An arginine projected from a helix at the heart of this site, offering a positive charge at its tip and a long, nonpolar stem beneath. It belonged to the target, an HTH MarR-type domain-containing protein from Actinomycetota, and the binder was a 120-residue nanobody. All structures and binding outcomes here came from computation, not from experiment.

Target sequence: MKPSAEQSRYIETVGRFWESVSGSRTAGRLLGWLMICEPVHQSAADLISTLDVSAGSVSTQMRVLERLDLVERVTFPGDRARYYQLQPDAWMRAMHNEQERLIAMRKVAEAGQAVLPNSRPERVLGLAETTSLLIDEWPALMERIAERAKQGRQ

Starting nanobody: EVQLVESGGGLVQAGGSLRLSCAASGFTVGDFDMTWYRQAPGKEREWVAAITSRGSLDYADSVKGRFTISRDNSKNTVYLQMNSLKPEDTAVYYCNVLDLGFLFRVNFYWGQGTQVTVSS

Modelled complex:
């Protein structure tokens, strides 16, 4: 089914948001549709037709969304098609996994040791300290957020 | 500067084997997700195989059991071993690095490709 006018506005809103954070409006439009589509699962053909995107873009961008743990592939008995759908608890899972992306920030912090200045070395050491604390506290933070979200639903 | 150079393509008979190489510079292959894609004439580019920074492997259904992705960190190189090749595997094969950063930052870099032709 084609998206309604309101659904299309939402898809473009997610597209713009995702472009600003990830660089891909197409990934954002795919994600936006997967958040509101009926049925929940969509084939590559469904996505191409609904969003007027190329098969190559679906292949590339869905790989990214799967790697971010926002989207999963599903199959059904007696159906040869491959489907995509939003991961259960997608946003909480994706945010939890962001810890591994903090590794790049830690690498920057560690590189500073080779060029530690004599004056105000905390300019370098502060990045290392802040990054280390952020990485260490991330799992506990995500668990607290998940617990609060569960309580709010009850 | 990030660069990816594919090699190892060529002409091979059906049932044969090839090993593709992707030599990387400007980054360490073990730190990033590396992917092979392919594009047949007149078709869209499709993913083939991936190896994540943590070493997890994933394959397209059409190549599972026949293709193996691997990496050699000492040579900063990713490989695609292709066995039991079929005419439908004929394509330009591209290496790709996926750099995922904090708060959903994504960067793609592509190589120039290497031609694989499988004759019947």
């Amino acid at each position: 089914m084609k998206p309604s006018a309101e659904q299309s506005r939402y898809i473009e809103t997610v597209g713009r948001f995702w472009e600003s954070v990830s660089g891909s409006r197409t990934a954002g439009r795919l994600l936006g549709w997967l958040m509101i589509c009926e049925p929940v699962h969509q084939s590559a053909a469904d996505l191409i037709s609904t969003l007027d995107v190329s098969a190559g873009s679906v292949s590339t961008q869905m790989r990214v969304l799967e790697r971010l743990d926002l989207v999963e592939r599903v199959t059904f008995p007696g159906d040869r098609a491959r489907y995509y759908q939003l991961q259960p608890d997608a946003w909480m899972r994706a945010m939890h996994n962001e810890q591994e992306r903090l590794i790049a920030m830690r690498k920057v912090a560690e590189a500073g040791q080779a060029v530690l200045p004599n004056s105000r070395p905390e300019r370098v050491l502060g990045l290392a300290e802040t990054t280390s604390l952020l990485i260490d506290e991330w799992p506990a933070l995500m668990e607290r957020i998940a617990e609060r979200a569960k309580q709010g639903r009850q | 500067e990030v660069q990816l150079v594919e090699s190892g393509g060529g002409l091979v008979q059906a049932g044969g084997s090839l090993r593709l190489s992707c030599a990387a510079s400007g980054f360490t292959v073990g730190d990033f997700d590396m992917t092979w894609y392919r594009q047949a004439p007149g078709k869209e580019r499709e993913w083939v195989a991936a190896i994540t920074s943590r070493g997890s492997l994933d394959y397209a259904d059409s190549v599972k059991g026949r293709f193996t992705i691997s990496r050699d960190n000492s040579k900063n190189t990713v490989y695609l071993q292709m066995n039991s090749l079929k005419p439908e595997d004929t394509a330009v094969y591209y290496c790709n690095v996926l750099d995922l950063g904090f708060l959903f930052r994504v960067n793609f870099y592509w190589g120039q490709g290497t031609q694989v032709t499988v004759s019947s």

Residues are numbered sequentially along each chain, not by an antibody scheme. The arginine, target R67, formed a salt bridge with binder D33, while the binder's CDR3 loop laid nonpolar side chains across the neighboring helices. Each variant was compared with the template, the best design up to that point.

## Variant 1: positions 102 and 104

CDR3 received two replacements, F to L at position 102 and F to W at position 104. F102 had rested on target E98, L102 and W138. F104 had lain among target W18, L68, A94, M95 and E98, with a backbone hydrogen bond to E98.

The variant was a poorer predicted binder. The new leucine met target R101 and L102 but lost E98 and W138, while the tryptophan reached farther, to target V21 and W91. Either the leucine was too short or the larger ring fitted less comfortably.

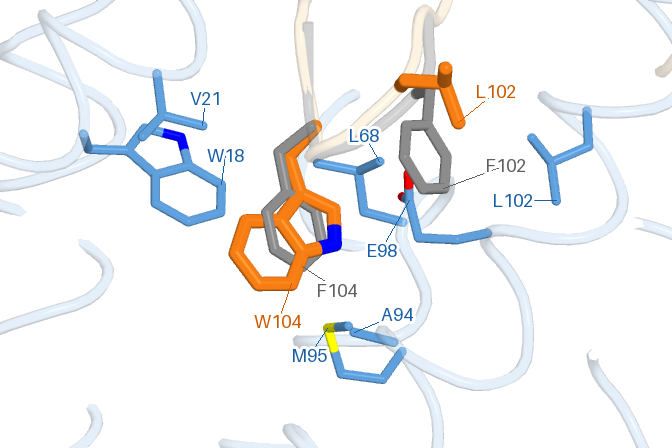
F to W at 104 and F to L at 102 near target W18, M95, E98 and L102, with old side chains gray, new ones orange and target residues blue. Here and below, any dashes link polar atoms that lie close in one sampled model; the text follows the consensus of the predictions, so the two can differ.

## Variant 2: positions 100 and 102

L to I at position 100 accompanied F to V at position 102. Binder L100 had touched target R67, L68 and R101, beside the contacts of F102 with E98, L102 and W138.

Predicted affinity decreased, and the complex could not be modelled reliably. Both new side chains branch close to the backbone, which may have constrained the loop, and valine lacks the reach of a phenyl ring.

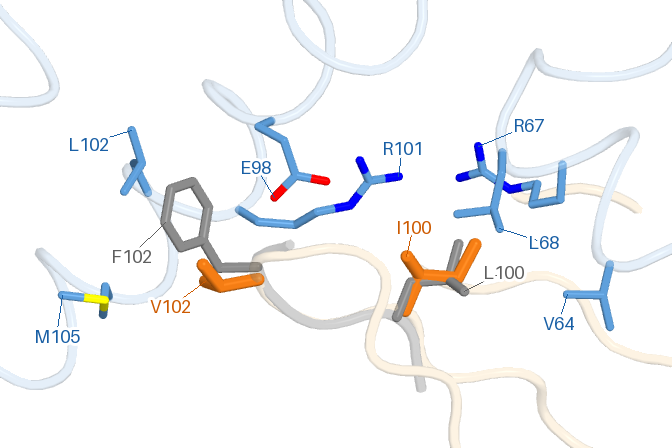
L to I at 100 and F to V at 102 near target R67, L68, R101 and L102.

## Variant 3: positions 58, 100 and 103

The replacements were D to T at position 58 in CDR2, L to I at position 100 and L to Y at position 103. D58 had formed salt bridges with target R63 and R73, though close to the like-charged E66. L100 had met target R67, L68 and R101, and the backbone of L103 had hydrogen-bonded to target E98.

This variant was expected to be a much weaker binder. Its placement was uncertain, leaving no new contacts to interpret. Removing a carboxylate from beside two arginines was one plausible cost.

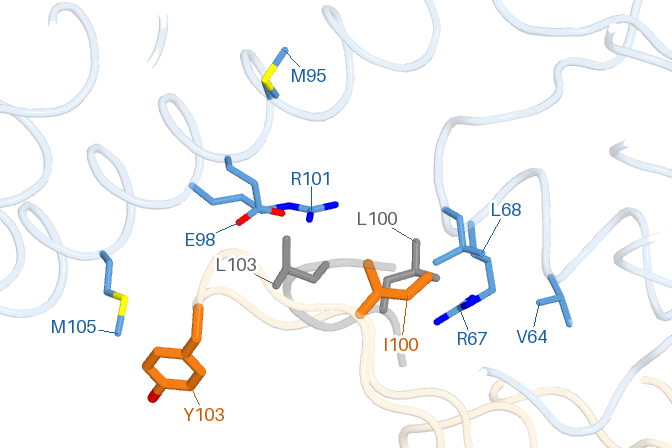
L to I at 100 and L to Y at 103 near target R67, L68, M95 and E98.

## Variant 4: positions 100, 103 and 104

L to Y at position 100, L to P at position 103 and F to M at position 104 were combined. The old residues had spanned the target from R67 and R101 to W18 and M95, and two had bonded to E98 through their backbones.

The combination was computed to be highly unfavorable, and no dependable binding geometry emerged. Proline has no amide hydrogen to donate to a glutamate, though the other two replacements could also have disturbed the fit.

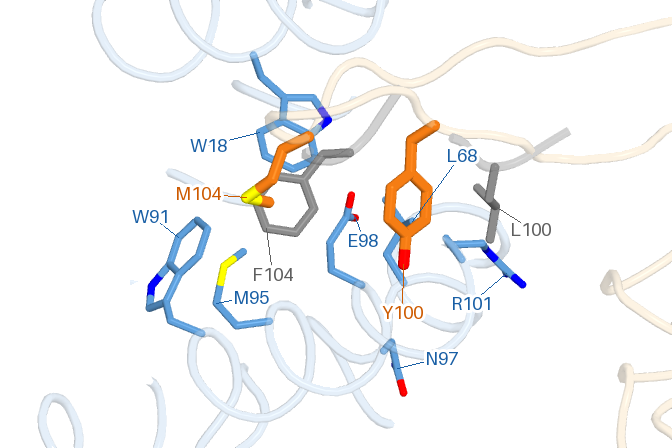
F to M at 104 and L to Y at 100 near target W18, L68, E98 and R101.

## Variant 5: positions 54 and 108

R to S at position 54 in CDR2 was paired with F to Q at position 108 in CDR3. R54 had made a salt bridge with target E100, and F108 had covered target T60 and V64.

The variant came out ahead in the prediction and became the template. S54 had no lasting contact and Q108 only grazed V64, but binder E44 now packed against target G56, and F104 against target W91. The nanobody may have settled differently; the local contacts alone did not explain the gain.

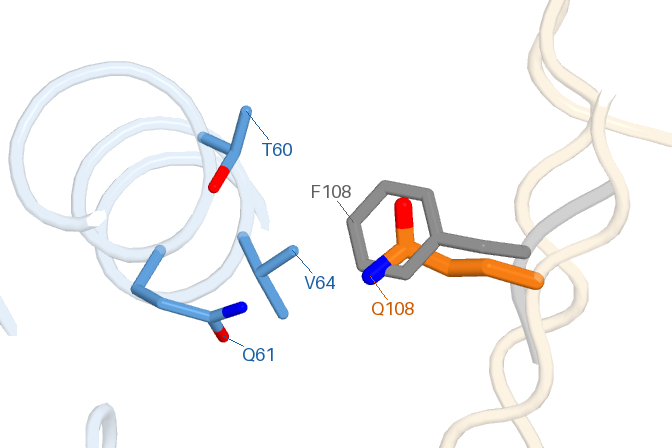
F to Q at 108 near target T60, Q61 and V64.

## Variant 6: positions 98 and 103

CDR3 was changed by L to R at position 98 and L to A at position 103. Binder L98 had lain against target V64 and R67, and L103 had made its backbone bond to target E98.

Predicted affinity decreased sharply, and the model gave no trustworthy arrangement. An arginine here would put positive charge beside target R67 and a nonpolar valine, a likely mismatch, although the alanine could have contributed.

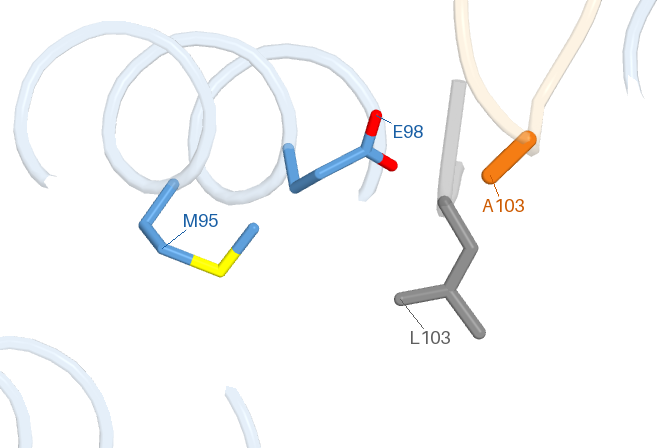
L to A at 103 near target M95 and E98.

## Variant 7: positions 98 and 103 again

Here the replacements were L to A at position 98 and L to F at position 103, again involving the packing on target V64 and R67 and the backbone bond to target E98.

The result was a far poorer predicted binder. A98 made a backbone hydrogen bond to R67 but lost the leucine's packing, and F103 kept the bond to E98. Binder E44 also lost its packing on target G56, and F104 its packing on target E98. A methyl group was probably too small to fill the space beside V64.

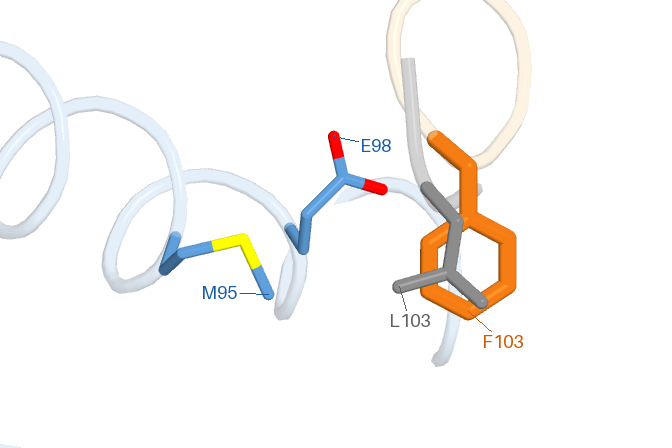
L to F at 103 near target M95 and E98.

## Variant 8: positions 52 and 108

T to W at position 52 in CDR2 came with Q to M at position 108. T52 had only brushed target R67, as Q108 had target V64.

Predicted affinity was essentially unchanged, and the template was retained. W52 packed against R67 and M108 against target T60 and V64, while binder F104 lost target W91. The gains and the loss may have offset each other.

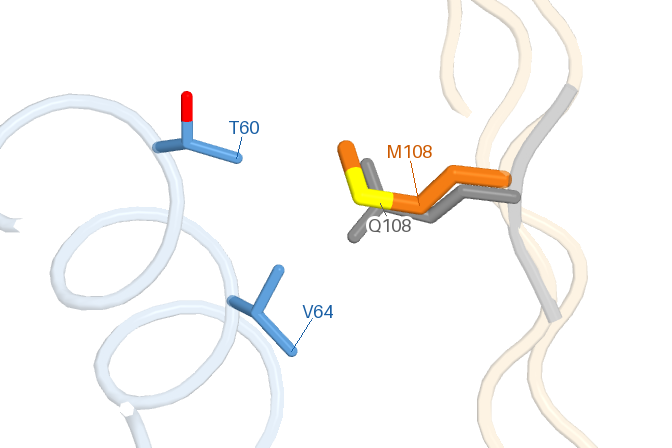
Q to M at 108 near target T60 and V64.

## Variant 9: positions 53, 98 and 101

This variant carried S to N at position 53, L to Q at position 98 and G to L at position 101. S53 had skimmed target R67, L98 had packed on V64 and R67, and G101 had lightly touched target E98 and R101.

It came out behind in the prediction. N53 and L101 remained marginal, and Q98 made only glancing contact with target R63, V64 and R67. Binder E44, F104 and V106 each lost a packing partner, suggesting that a polar amide seated the loop less well than leucine.

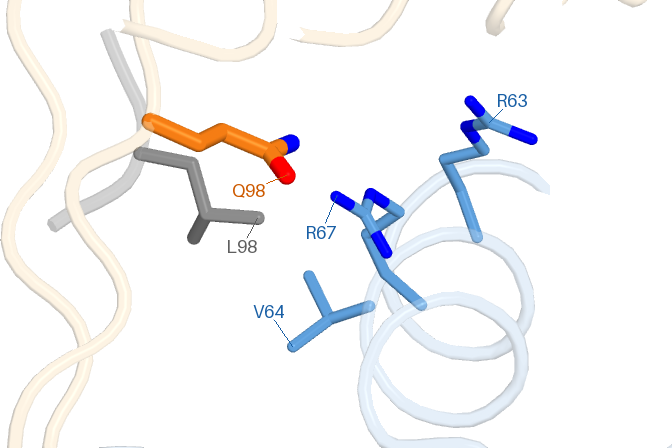
L to Q at 98 near target R63, V64 and R67.

## Variant 10: positions 52 and 103

T to I at position 52 was joined by L to G at position 103. The threonine had scarcely reached target R67, and the leucine's contact was its backbone bond to target E98.

The pair was computed to be favorable and was carried forward as the template. I52 packed on R67 and G103 preserved the hydrogen bond, although binder E44 and F104 lost their packing on target G56 and W91. Isoleucine plausibly suited the arginine's stem, and glycine may have eased the loop's turn.

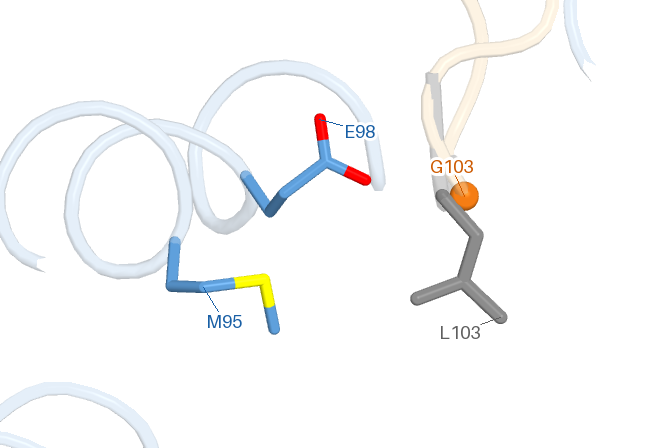
L to G at 103 near target M95 and E98.

## Variant 11: positions 32, 53 and 107

Each CDR received one replacement: F to Y at position 32, S to P at position 53 and N to R at position 107. None of the old residues had a persistent target contact in this template.

The variant was expected to be a stronger binder and became the new template. P53 just reached target R67, while Y32 and R107 made no stable contact. Proline might have stiffened CDR2, but the contacts offered little explanation.

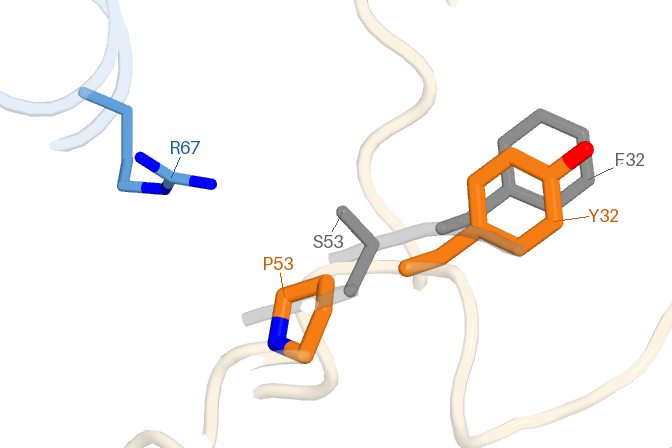
S to P at 53 and F to Y at 32, with target R67.

## Variant 12: positions 104 and 105

F to N at position 104 was combined with R to Q at position 105. F104 had nestled against target W18, A94, M95 and E98, and R105 had grazed target V21.

The variant came out far behind in the prediction. N104 formed hydrogen bonds with target A94, N97 and E98, and Q105 packed on target S22. However, the M95 contact disappeared, binder L100 lost target L68 and R101, and F102 lost its packing on E98. Although binder V106 picked up L68, the new interactions apparently could not compensate for the aromatic ring and the packing around it.

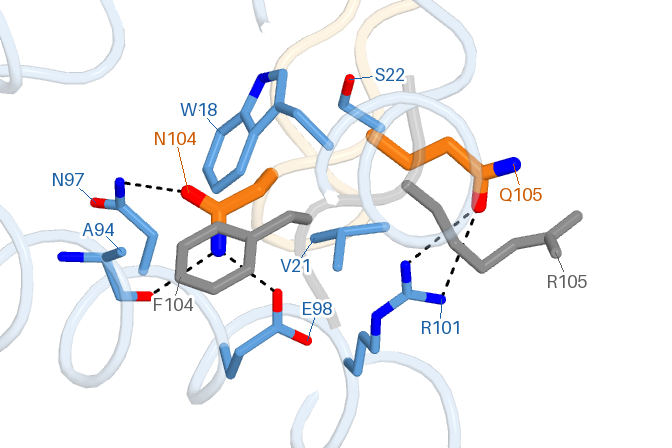
F to N at 104 and R to Q at 105 near target W18, S22, A94, N97 and E98.

## Variant 13: positions 98 and 103 in CDR3

L to I at position 98 accompanied G to F at position 103. The leucine had packed on target V64 and R67, and the glycine had bonded to target E98.

This was a poorer predicted binder. F103 kept the bond and added target V21, but I98 only skimmed target R63 and V64, and binder I52 lost its packing on R67. Side-chain shape, as well as hydrophobicity, seemed to matter at 98, though the loss of glycine may have shared the cost.

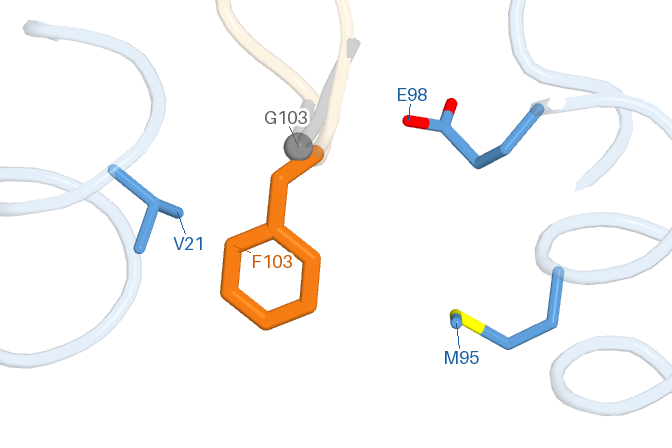
G to F at 103 near target V21, M95 and E98.

## Variant 14: positions 52 and 98

The replacements were I to V at position 52 and L to Q at position 98. Both old residues had leaned on target R67, and the leucine on V64 as well.

Predicted affinity decreased greatly, and the nanobody could not be placed with confidence. Shortening one neighbor of R67 while making the other polar probably stripped support from the arginine's stem.

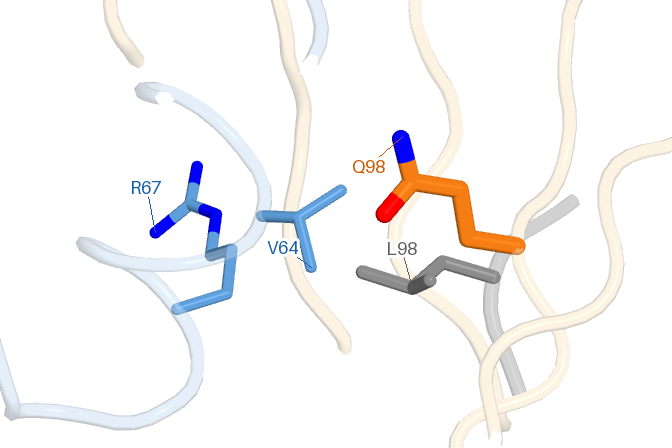
L to Q at 98 near target V64 and R67.

## Variant 15: positions 52 and 103

I to T at position 52 and G to L at position 103 restored two starting residues. I52 had packed on target R67, and G103 had made the backbone bond to target E98.

The reversal was computed to be unfavorable. T52 barely reached R67, while L103 retained the bond. This agreed with variant 10 in supporting the isoleucine and glycine as a pair, without separating their contributions.

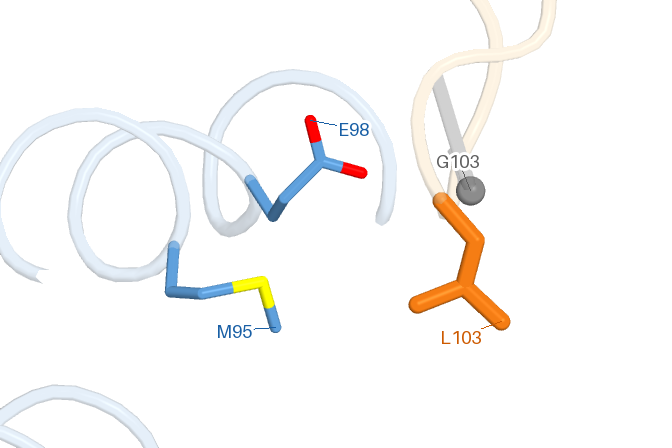
G to L at 103 near target M95 and E98.

## The resulting design

Variant 11 was the best overall, a far better predicted binder than the start, with a confidently modelled interface. It carried Y32, I52, P53, S54, G103, R107 and Q108.

Final nanobody: EVQLVESGGGLVQAGGSLRLSCAASGFTVGDYDMTWYRQAPGKEREWVAAIIPSGSLDYADSVKGRFTISRDNSKNTVYLQMNSLKPEDTAVYYCNVLDLGFGFRVRQYWGQGTQVTVSS

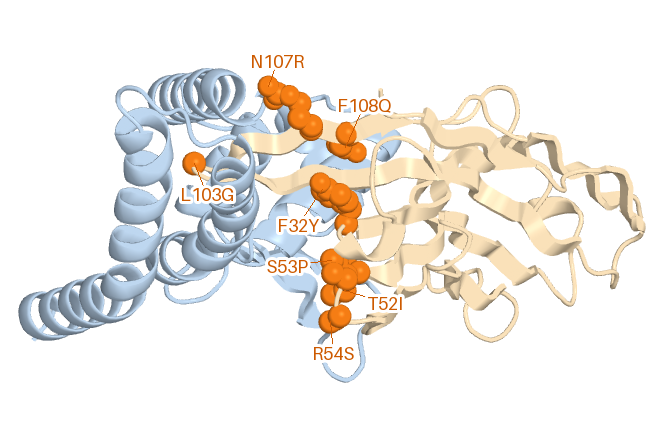
The whole final complex, with the target pale blue, the binder pale orange and side chains that differ from the start as orange spheres.

The predictions favored a nonpolar CDR3 core: leucine at 98 against target V64 and R67, leucine at 100 against R67, L68 and R101, phenylalanine at 102 reaching W138, and phenylalanine at 104 against W18, A94 and M95. Binder V106 extended this patch to target S22 and V64. Target E98 was met by backbone hydrogen bonds from positions 103 and 104, and glycine at 103 was favored together with isoleucine at 52 on R67.

Around this core, the preferred design matched target arginines with aspartates: binder D33 with R63 and R67, D58 with R73, and D61 with R82. Framework Y37, W47 and W110 covered the target's S59, T60 and R63 region.

The predictions argued against polar, charged, very small or beta-branched residues at 98, against replacing L100, F102 or F104, and against trading core packing for hydrogen bonds. Because every variant combined replacements, these preferences for individual positions remained inferences.